Reviewing a nanobody interface on a DUF503 domain-containing protein

This target sets a mixed chemical problem. The site joins a greasy helix face to an edge strand carrying acidic side chains, and beside them lies a polar loop that offers much of its backbone. A binder has to bury oil, answer negative charge and satisfy exposed backbone groups, all within one small footprint. The target is a DUF503 domain-containing protein from Candidatus Acetothermia bacterium, and the binder is a nanobody. Every binding call below derives from interface scores on predicted structures, so structures and outcomes alike are computed, not measured.

Target sequence: MHIRLLEVRLRLYRVANIKERRSVVEGLVARLRRQFNVSVAEIPSQERDLVILALVNVSSDGAYAEGMMEEIVEKLQGSREFYLEDHKLEVF

Starting nanobody, the first parent sequence: EVQLVESGGGVVQPGGSLRLSCAASGSIAGFNRVAWYRQAPGKQRELVALIQKNGVTYSADSVKGRFTISRVNAKDTVYLQMNSLRPEDTALYYCYMQETIGLRAYKYWGQGTLVTVSS

Predicted structure:
């Protein structure tokens, strides 16, 4: 049984104001929690246009969990609000 | 392994146009992110424009309305149409492509093509 941590760095196309940024992040986090078996948290960033999310899963089925993480990465592609700058998976 | 070769750079007067090309040594149809970056002397490399696999594009505010990125998968080539060029657009322009297979991201950089905008 392993803990999987997916860290994603999302670069926002527009950083018009804090309220707009919060709306984008909250909407994305809610969708991720609804669609996938993950806990999601935003990691603080020093850059206004950078959003860092940590997504965590605990599973005894490694292949299934890794497939889910692949699906999350794919879902983060093609957004009109941000692009996926980088991602990293860690397994504990 | 994919190699990227940029071309189309050169010297142009302010207000002029250039079209940069980036030819890939293999298929680009699967690349989820294709972009142009630039680096001016003494400055950090910055994103100029990107086009995603699904056709979504973004351009930096400094070039919005003047530069257009496109990709032609049938030719394995990416373009940057640069109009209304300004001296501050002078930089080395790099082609960048990323392919994600599973959870691994494979990132490819060209060696760059120089654009000089001067009167």
């Amino acid at each position: 049984m392993h803990i999987r941590l997916l860290e994603v760095r999302l670069r926002l196309y527009r950083v018009a104001n804090i309220k707009e940024r919060r709306s984008v992040v909250e909407g994305l986090v809610a969708r991720l929690r609804r669609q996938f078996n993950v806990s999601v948290a935003e990691i603080p960033s020093q850059e206004r246009d950078l959003v860092i999310l940590a997504l965590v899963n605990v599973s005894s089925d490694g292949a299934y969990a890794e497939g889910m993480m692949e699906e999350i990465v794919e879902k983060l592609q093609g957004s009109r609000e941000f692009y996926l700058e980088d991602h990293k998976l860690e397994v504990f | 392994e994919v190699q990227l070769v940029e071309s189309g750079g050169g010297v142009v007067q302010p207000g002029g146009s250039l079209r940069l090309s980036c030819a890939a040594s293999g298929s680009i149809a699967g690349f989820n992110r294709v972009a142009w970056y630039r680096q001016a002397p003494g400055k950090q490399r910055e994103l100029v424009a990107l086009i995603q696999k699904n056709g979504v594009t973004y351009s930096a505010d400094s070039v919005k309305g003047r530069f257009t990125i496109s990709r032609v998968n049938a030719k394995d080539t990416v373009y940057l149409q640069m109009n209304s060029l300004r001296p501050e657009d002078t930089a080395l322009y790099y082609c960048y492509m990323q392919e994600t297979i599973g959870l691994r991201a494979y990132k490819y950089w060209g060696q760059g093509t120089l654009v000089t905008v001067s009167s």

Residues are numbered sequentially along each chain. On the target, M69, V73 and L89 form the greasy area, with E70 beside them; Y13 and Y83 add aromatic surface; E85 and D86 bring negative charge; and Q77 to R80 make up the polar loop. In the starting model, binder L103 in CDR3 sits on the greasy area and K107 forms a salt bridge with D86. CDR2 covers Y13 and the loop through L50, Q52, N54 and Y58, while N32 and R33 in CDR1 reach Q77 and the strand from Y83 to E85.

The first design combines N54E, G102N and A105P. All told, this variant is predicted to bind the target far more weakly, so the parent sequence stands. In the parent, N54 hydrogen-bonds to the backbone of G78, while G102 and A105 only graze E70 and H87. The model no longer places the binder with confidence, so there are no new contacts to read. Glutamate is larger than asparagine and charged, which may not suit the spot beside G78, but the three edits cannot be separated.

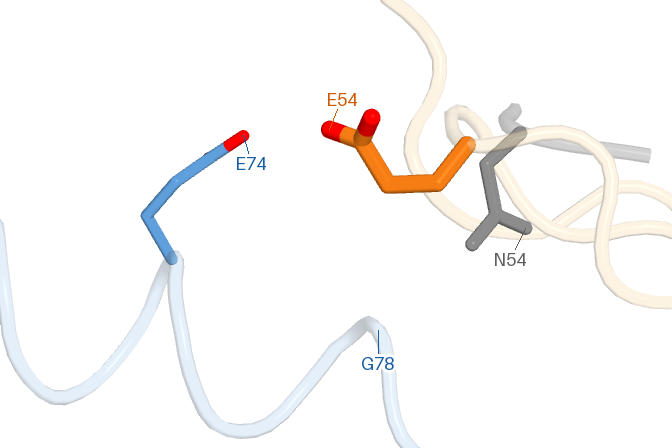
N54E in CDR2 near target residues E74 and G78, with the old side chain in gray, the new one in orange and the target in blue. These views use one predicted model apiece and draw its polar contacts as dashes; the text follows the consensus of the predictions, so the two can differ.

The next design pairs R33Y with T100G. A note on this pair: it is predicted to weaken affinity for the target severely, and the parent is kept. R33 packs on Y83 and E85 and hydrogen-bonds to the backbone of L84 and E85; T100 lies lightly against V73, Q77 and H87. Again the binder has no reliable placement. Glycine removes the whole T100 side chain, which may cost CDR3 some of its hold, though R33Y could matter as much.

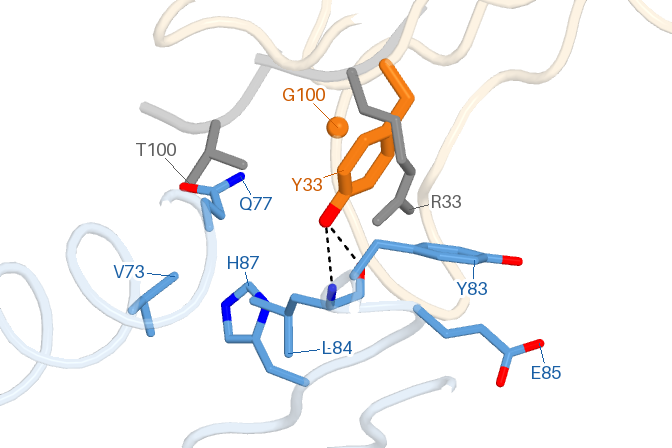
R33Y and T100G beside target residues V73, Q77, Y83, L84, E85 and H87.

Y58V and L103N come next. Once they are introduced, the modelled interaction between binder and target weakens drastically, and the parent is unchanged. Y58 packs on Y13. L103 packs on M69, E70, V73 and L89, and its backbone hydrogen-bonds to H87. No trustworthy pose remains to show what replaces these contacts. Asparagine puts a polar group where the target is mostly greasy, a likely but unisolated cause.

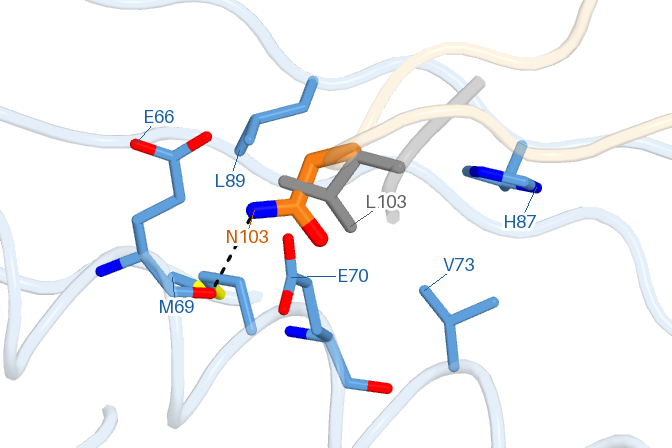
L103N against target residues E66, M69, E70, V73, H87 and L89.

The same CDR3 position changes again in L103Y, together with K107N. Following these edits, the target is expected to be bound far worse than by the parent sequence, which remains. The parent's leucine contacts are those just described, and K107 holds its salt bridge with D86. The new complex is too uncertain to interpret. Tyrosine is much bulkier than leucine and may not fit the same space; K107N also gives up a positive charge, so the cause stays open.

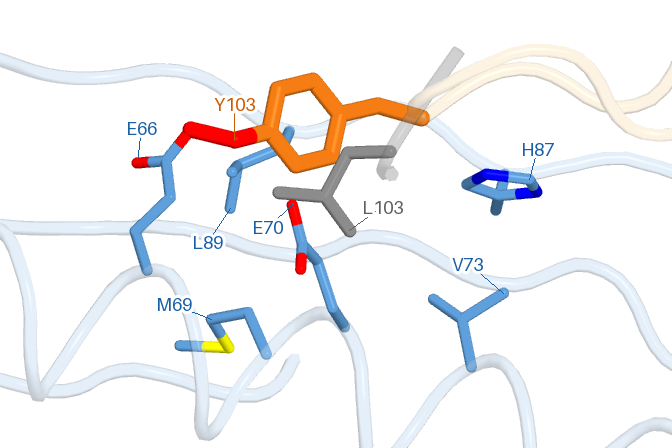
L103Y against target residues E66, M69, E70, V73, H87 and L89.

V56F in CDR2 is joined by R104T in CDR3. This variant looks, by prediction, like a better binder than the running best, and it becomes the parent sequence. V56 merely skims Y13 and the loop from G78 to R80, whereas F56 packs on Y13 and R80. T104 lightly meets H87, where R104 had no steady contact, and T100 gains a hydrogen bond to Q77. Q52 gives up its hydrogen bond and packing at G78. The larger aromatic side chain probably helps by covering more surface, though R104T shares any credit.

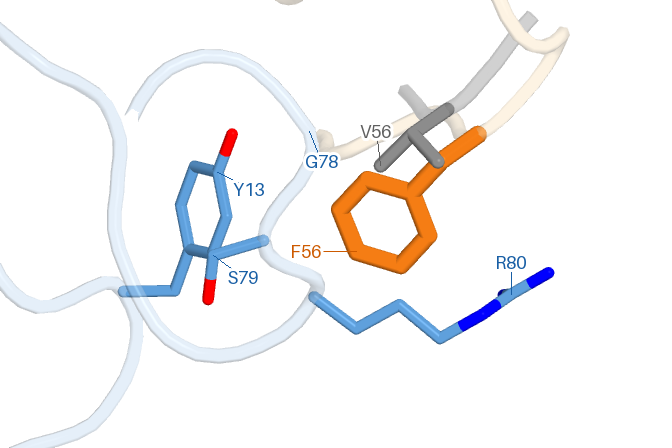
V56F near target residues Y13, G78, S79 and R80.

From this parent, the next design carries Q52K and F56I. Once this variant is considered, predicted binding decreases greatly relative to the running best, and the parent stays. Q52 hydrogen-bonds to Y13 and to the backbone of S79; F56 packs on Y13 and R80. The model gives no dependable pose for the replacements. Lysine swaps a neutral amide for a positive charge, which may upset this polar corner, but F56I changes the same region.

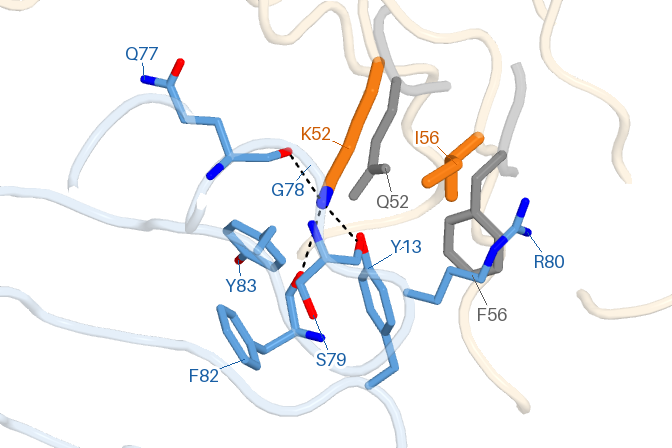
Q52K and F56I around target residues Y13, Q77, G78, S79, R80, F82 and Y83.

Y58M, G102N and K107R are then tried together. All told, the variant is modelled as binding the target far more weakly, and it is not carried forward. Y58 packs on Y13, G102 only brushes E70, and K107 pairs with D86. Confidence in the pose is lost once more. Arginine keeps the positive charge at 107, so loss of charge there is not the explanation. Methionine does lack the aromatic ring that faces Y13, which may contribute.

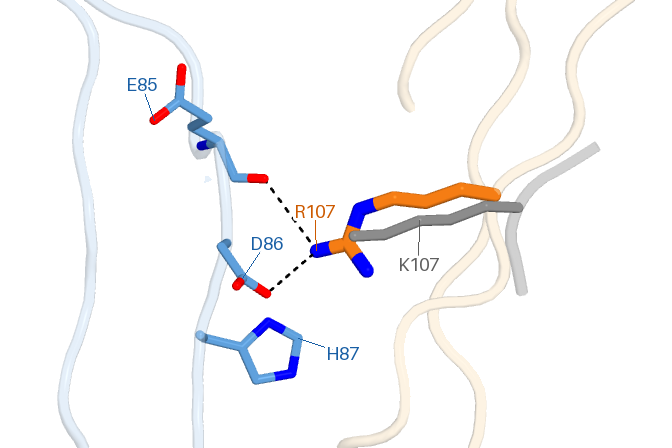
K107R near target residues E85, D86 and H87.

Q52K returns, now with Y58H. The pair is predicted to weaken affinity for the target, plainly but less drastically than the designs that lost their pose, and the parent holds. H58 still packs on Y13. K52 hydrogen-bonds to the backbone of Q77, S79 and F82 and packs on Y83, but the hydrogen bond to Y13 disappears, as does the one from N32 to Q77. The new lysine contacts apparently do not repay those losses.

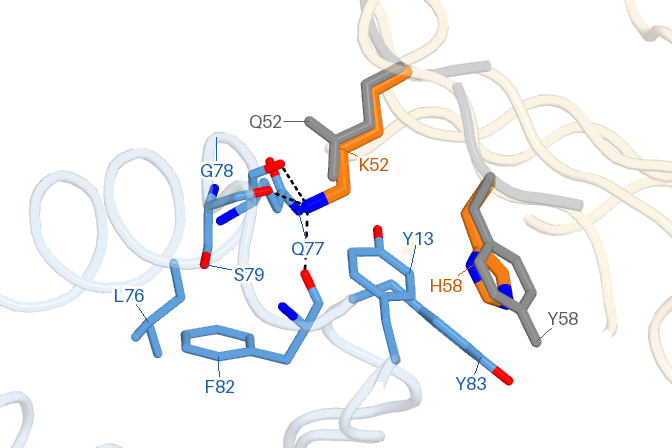
Q52K and Y58H near target residues Y13, L76, Q77, G78, S79, F82 and Y83.

Q52K appears again, this time with G102R. With both introduced, the computed interaction between binder and target weakens, and the parent is retained. K52 makes the same backbone hydrogen bonds and packs on Q77 and Y83, again without the bond to Y13. N32 loses its hydrogen bond to Q77 and L50 its packing on Y13, while T100 gains packing on H87. R102 touches E70 as lightly as G102 did. Weaker contact with Y13 may be the cost here.

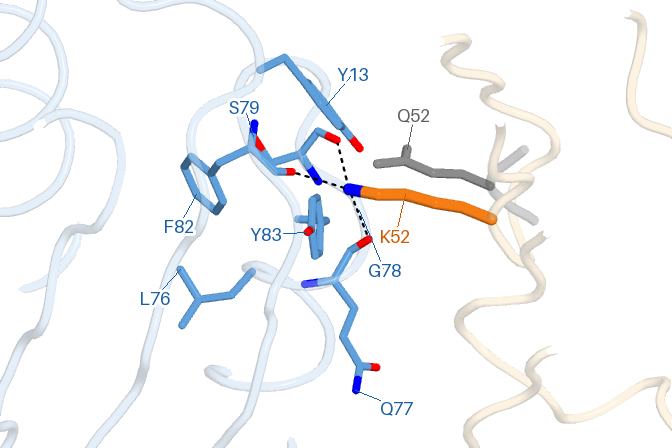
Q52K near target residues Y13, L76, Q77, G78, S79, F82 and Y83.

The next design has N32Y, R33N and K107G. Following these edits, the target is predicted to be bound about as well as by the running best, and the parent is kept. Y32 still packs on Q77 but now hydrogen-bonds to its backbone. N33 keeps the hydrogen bond to the backbone of L84 without packing on Y83. G107 ends the salt bridge with D86, and Q52 loses both its hydrogen bonds. In return, Q98 bonds to the backbone of E85, and T100 bonds to and packs on H87. Gains and losses may simply offset each other.

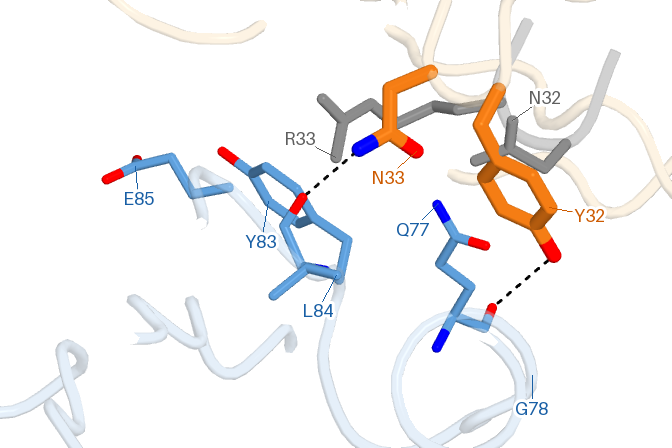
N32Y and R33N near target residues Q77, G78, Y83, L84 and E85.

R33I, F56I and A105L follow. This variant looks like a better predicted binder than the running best, and it becomes the new parent sequence. I33 keeps the packing on Y83 but not the hydrogen bond to the backbone of L84, which Q98 now makes. I56 still packs on R80, though no longer on Y13, and Q52 regains its contacts with G78. L105 packs on D86 and H87, where A105 barely reached H87. Hydrogen bonds from N32 and T100 to Q77 are lost. Leucine's larger greasy surface is a plausible source of the gain, but no edit is isolated.

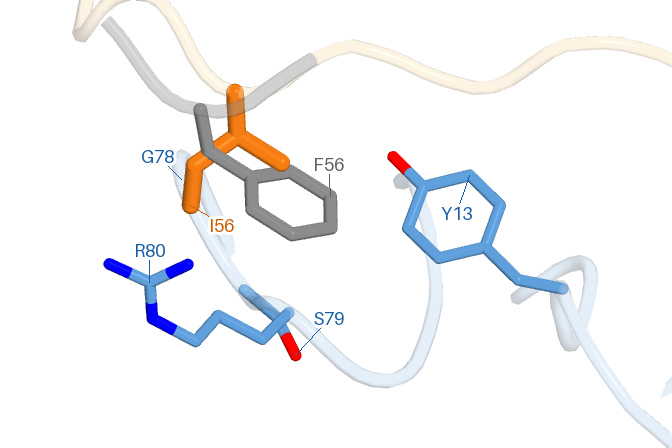
F56I near target residues Y13, G78, S79 and R80.

L50M, T100L and L105K are tested against this parent. Once this variant is considered, binding is expected to fall far below the running best, and the parent stays. M50 keeps Y83 but loses Y13. L100 packs on V73 without the hydrogen bond T100 made to H87. K105 forms a salt bridge with D86, yet K107 loses its own. The new charge pair therefore seems to replace the old one rather than add to it.

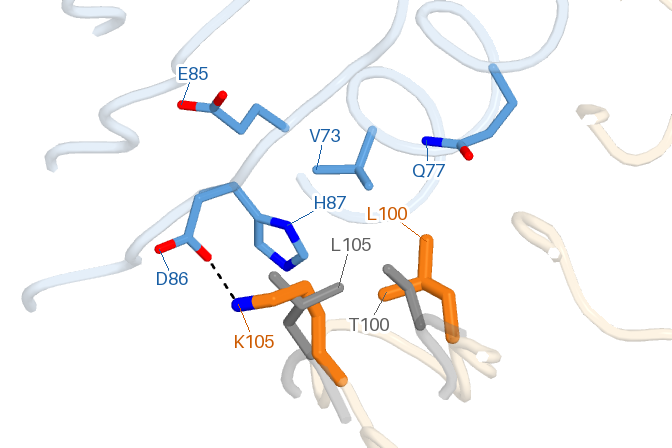
T100L and L105K near target residues V73, Q77, E85, D86 and H87.

N32F, N54D and L105A make up the next design. All told, it is predicted to bind the target much more weakly, leaving the parent in place. F32 packs on both Q77 and G78, and T100 gains packing on H87. D54, however, loses the hydrogen bond to the backbone of G78, A105 has only slight contact with D86 and H87, and L50 leaves Y13. Alanine is too small to cover what leucine covers, one likely part of the loss.

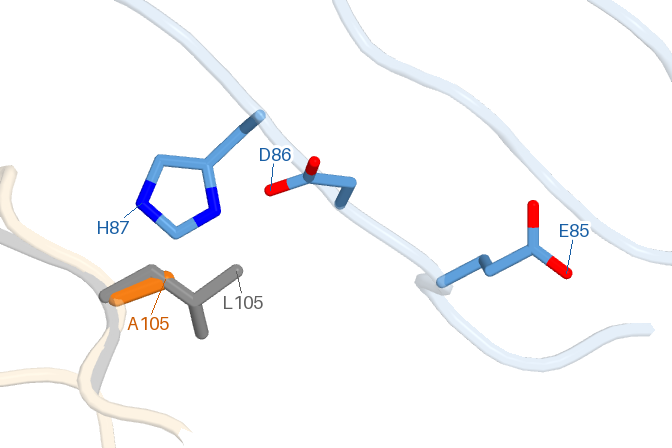
L105A near target residues E85, D86 and H87.

Next come Q52S, I56W and T100Y. Together they are predicted to weaken affinity for the target, and the parent is retained. Y100 spreads over V73, Q77, L84 and H87 and keeps the hydrogen bond to H87; W56 packs on Y13 and R80. S52 only grazes Y13, losing every hydrogen bond Q52 made. L103 also leaves L89, and L105 leaves H87. Serine is shorter than glutamine, so the added aromatic surface may not compensate for its lost reach.

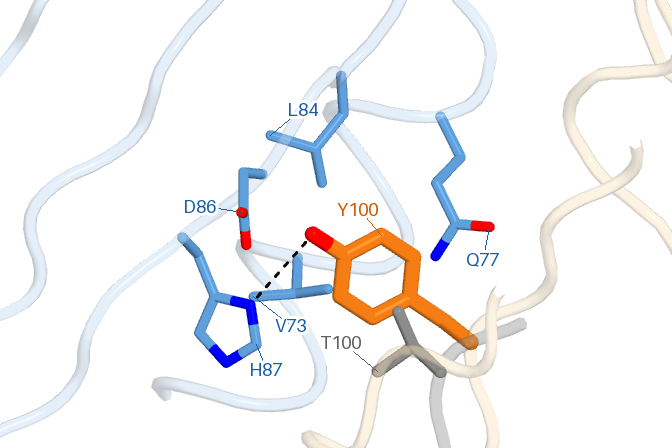
T100Y near target residues V73, Q77, L84, D86 and H87.

Y58H and G102R, each seen before beside Q52K, now appear together without it. With both introduced, the modelled interaction between binder and target strengthens, and this design becomes the parent sequence. H58 keeps the packing on Y13, R102 has only light contact with E70, and T100 gains packing on H87. Those small changes explain little of the result. Arginine's positive charge near E70 could help, but that is only an inference.

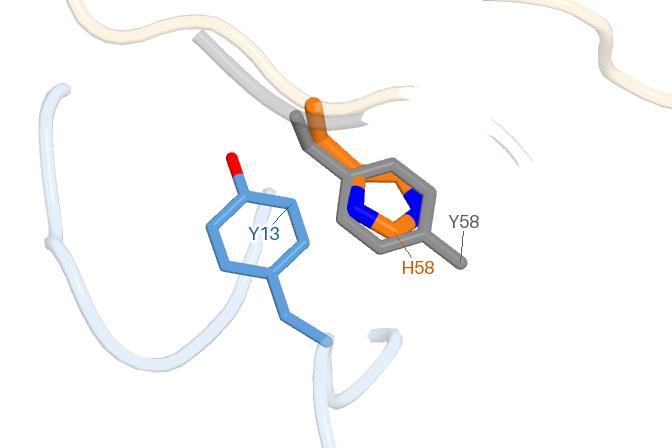
Y58H facing target residue Y13.

N54S, T100A and K107R are introduced next. Following these edits, the target is predicted to be bound far worse than by the running best, and the parent stands. R107 keeps the salt bridge with D86 and adds a hydrogen bond to the backbone of E85. S54 merely touches G78, and A100 retains only faint contact with H87, losing the hydrogen bond there and the packing on V73. Alanine lacks threonine's polar group, which may be part of the cost.

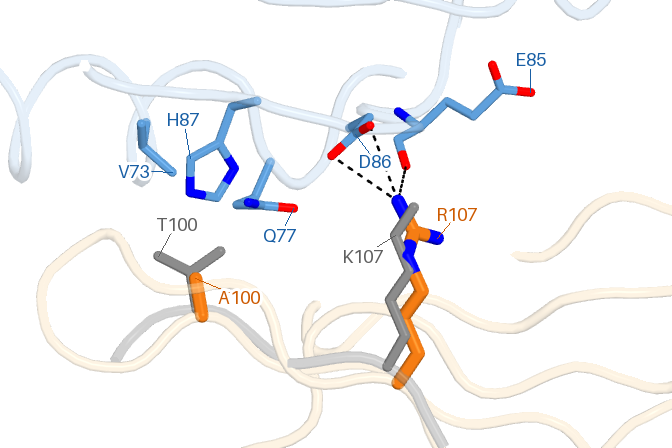
T100A and K107R near target residues V73, Q77, E85, D86 and H87.

The next design holds N54L and L105T. By prediction, it looks like a much worse binder than the running best, and it is set aside. L54 has slight contact with G78 and no hydrogen bond to its backbone. T105 hydrogen-bonds to H87 but gives up leucine's packing on D86 and H87, while T100 loses its contact with V73 and its hydrogen bond to H87. A greasy side chain at 54 cannot replace asparagine's polar contact, a probable contributor.

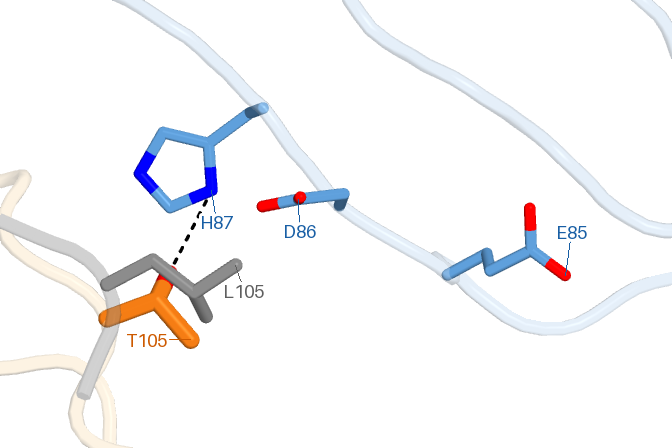
L105T near target residues E85, D86 and H87.

F31I and T100S are paired next. Once this variant is considered, binding is expected to stay about level with the running best, so the parent is unchanged. Residue 31 has no steady target contact either way. S100 keeps the hydrogen bond to H87 and the packing on it, losing only V73. Serine preserves threonine's polar group, which may be why so little changes.

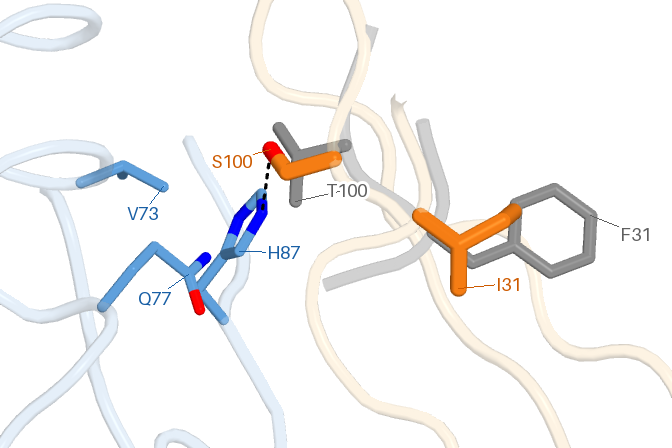
F31I and T100S, with target residues V73, Q77 and H87.

The best design is therefore the parent carrying Y58H and G102R on top of the earlier gains. It differs from the start by R33I, V56I, Y58H, G102R, R104T and A105L, and it is predicted to bind far better than the starting nanobody.

Final nanobody: EVQLVESGGGVVQPGGSLRLSCAASGSIAGFNIVAWYRQAPGKQRELVALIQKNGITHSADSVKGRFTISRVNAKDTVYLQMNSLRPEDTALYYCYMQETIRLTLYKYWGQGTLVTVSS

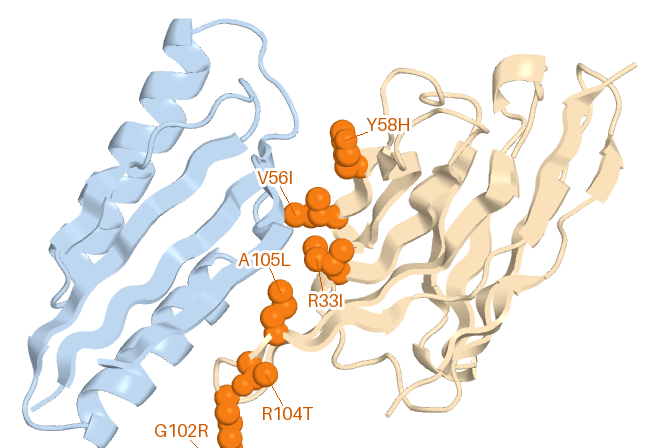
The whole final complex, with the target in pale blue, the binder in pale orange and the side chains that differ from the start as orange spheres.

What the predictions favor is a binder that meets each part of this site in kind. At 103, keep leucine against M69, V73 and L89; asparagine and tyrosine both come out far worse, each beside another edit. At 105, leucine over D86 and H87 is favored, while proline, lysine, alanine and threonine all appear in much weaker designs. At 54, keep asparagine for the backbone of G78: glutamate, aspartate, serine and leucine all accompany large losses. At 52, glutamine is the safer choice, since every design with lysine or serine is worse. At 100, a small side chain with a hydroxyl is favored; glycine, alanine and leucine fare badly in combination, and tyrosine brings no gain.

Against Y13, position 58 favors an aromatic ring, tyrosine or histidine, over valine or methionine. Position 33 accepts isoleucine on Y83, and 56 accepts isoleucine on R80. K107 answers D86, but its value is uncertain, because a design with glycine there holds level. Most edits came in groups, so these are leanings to test one at a time, not settled rules.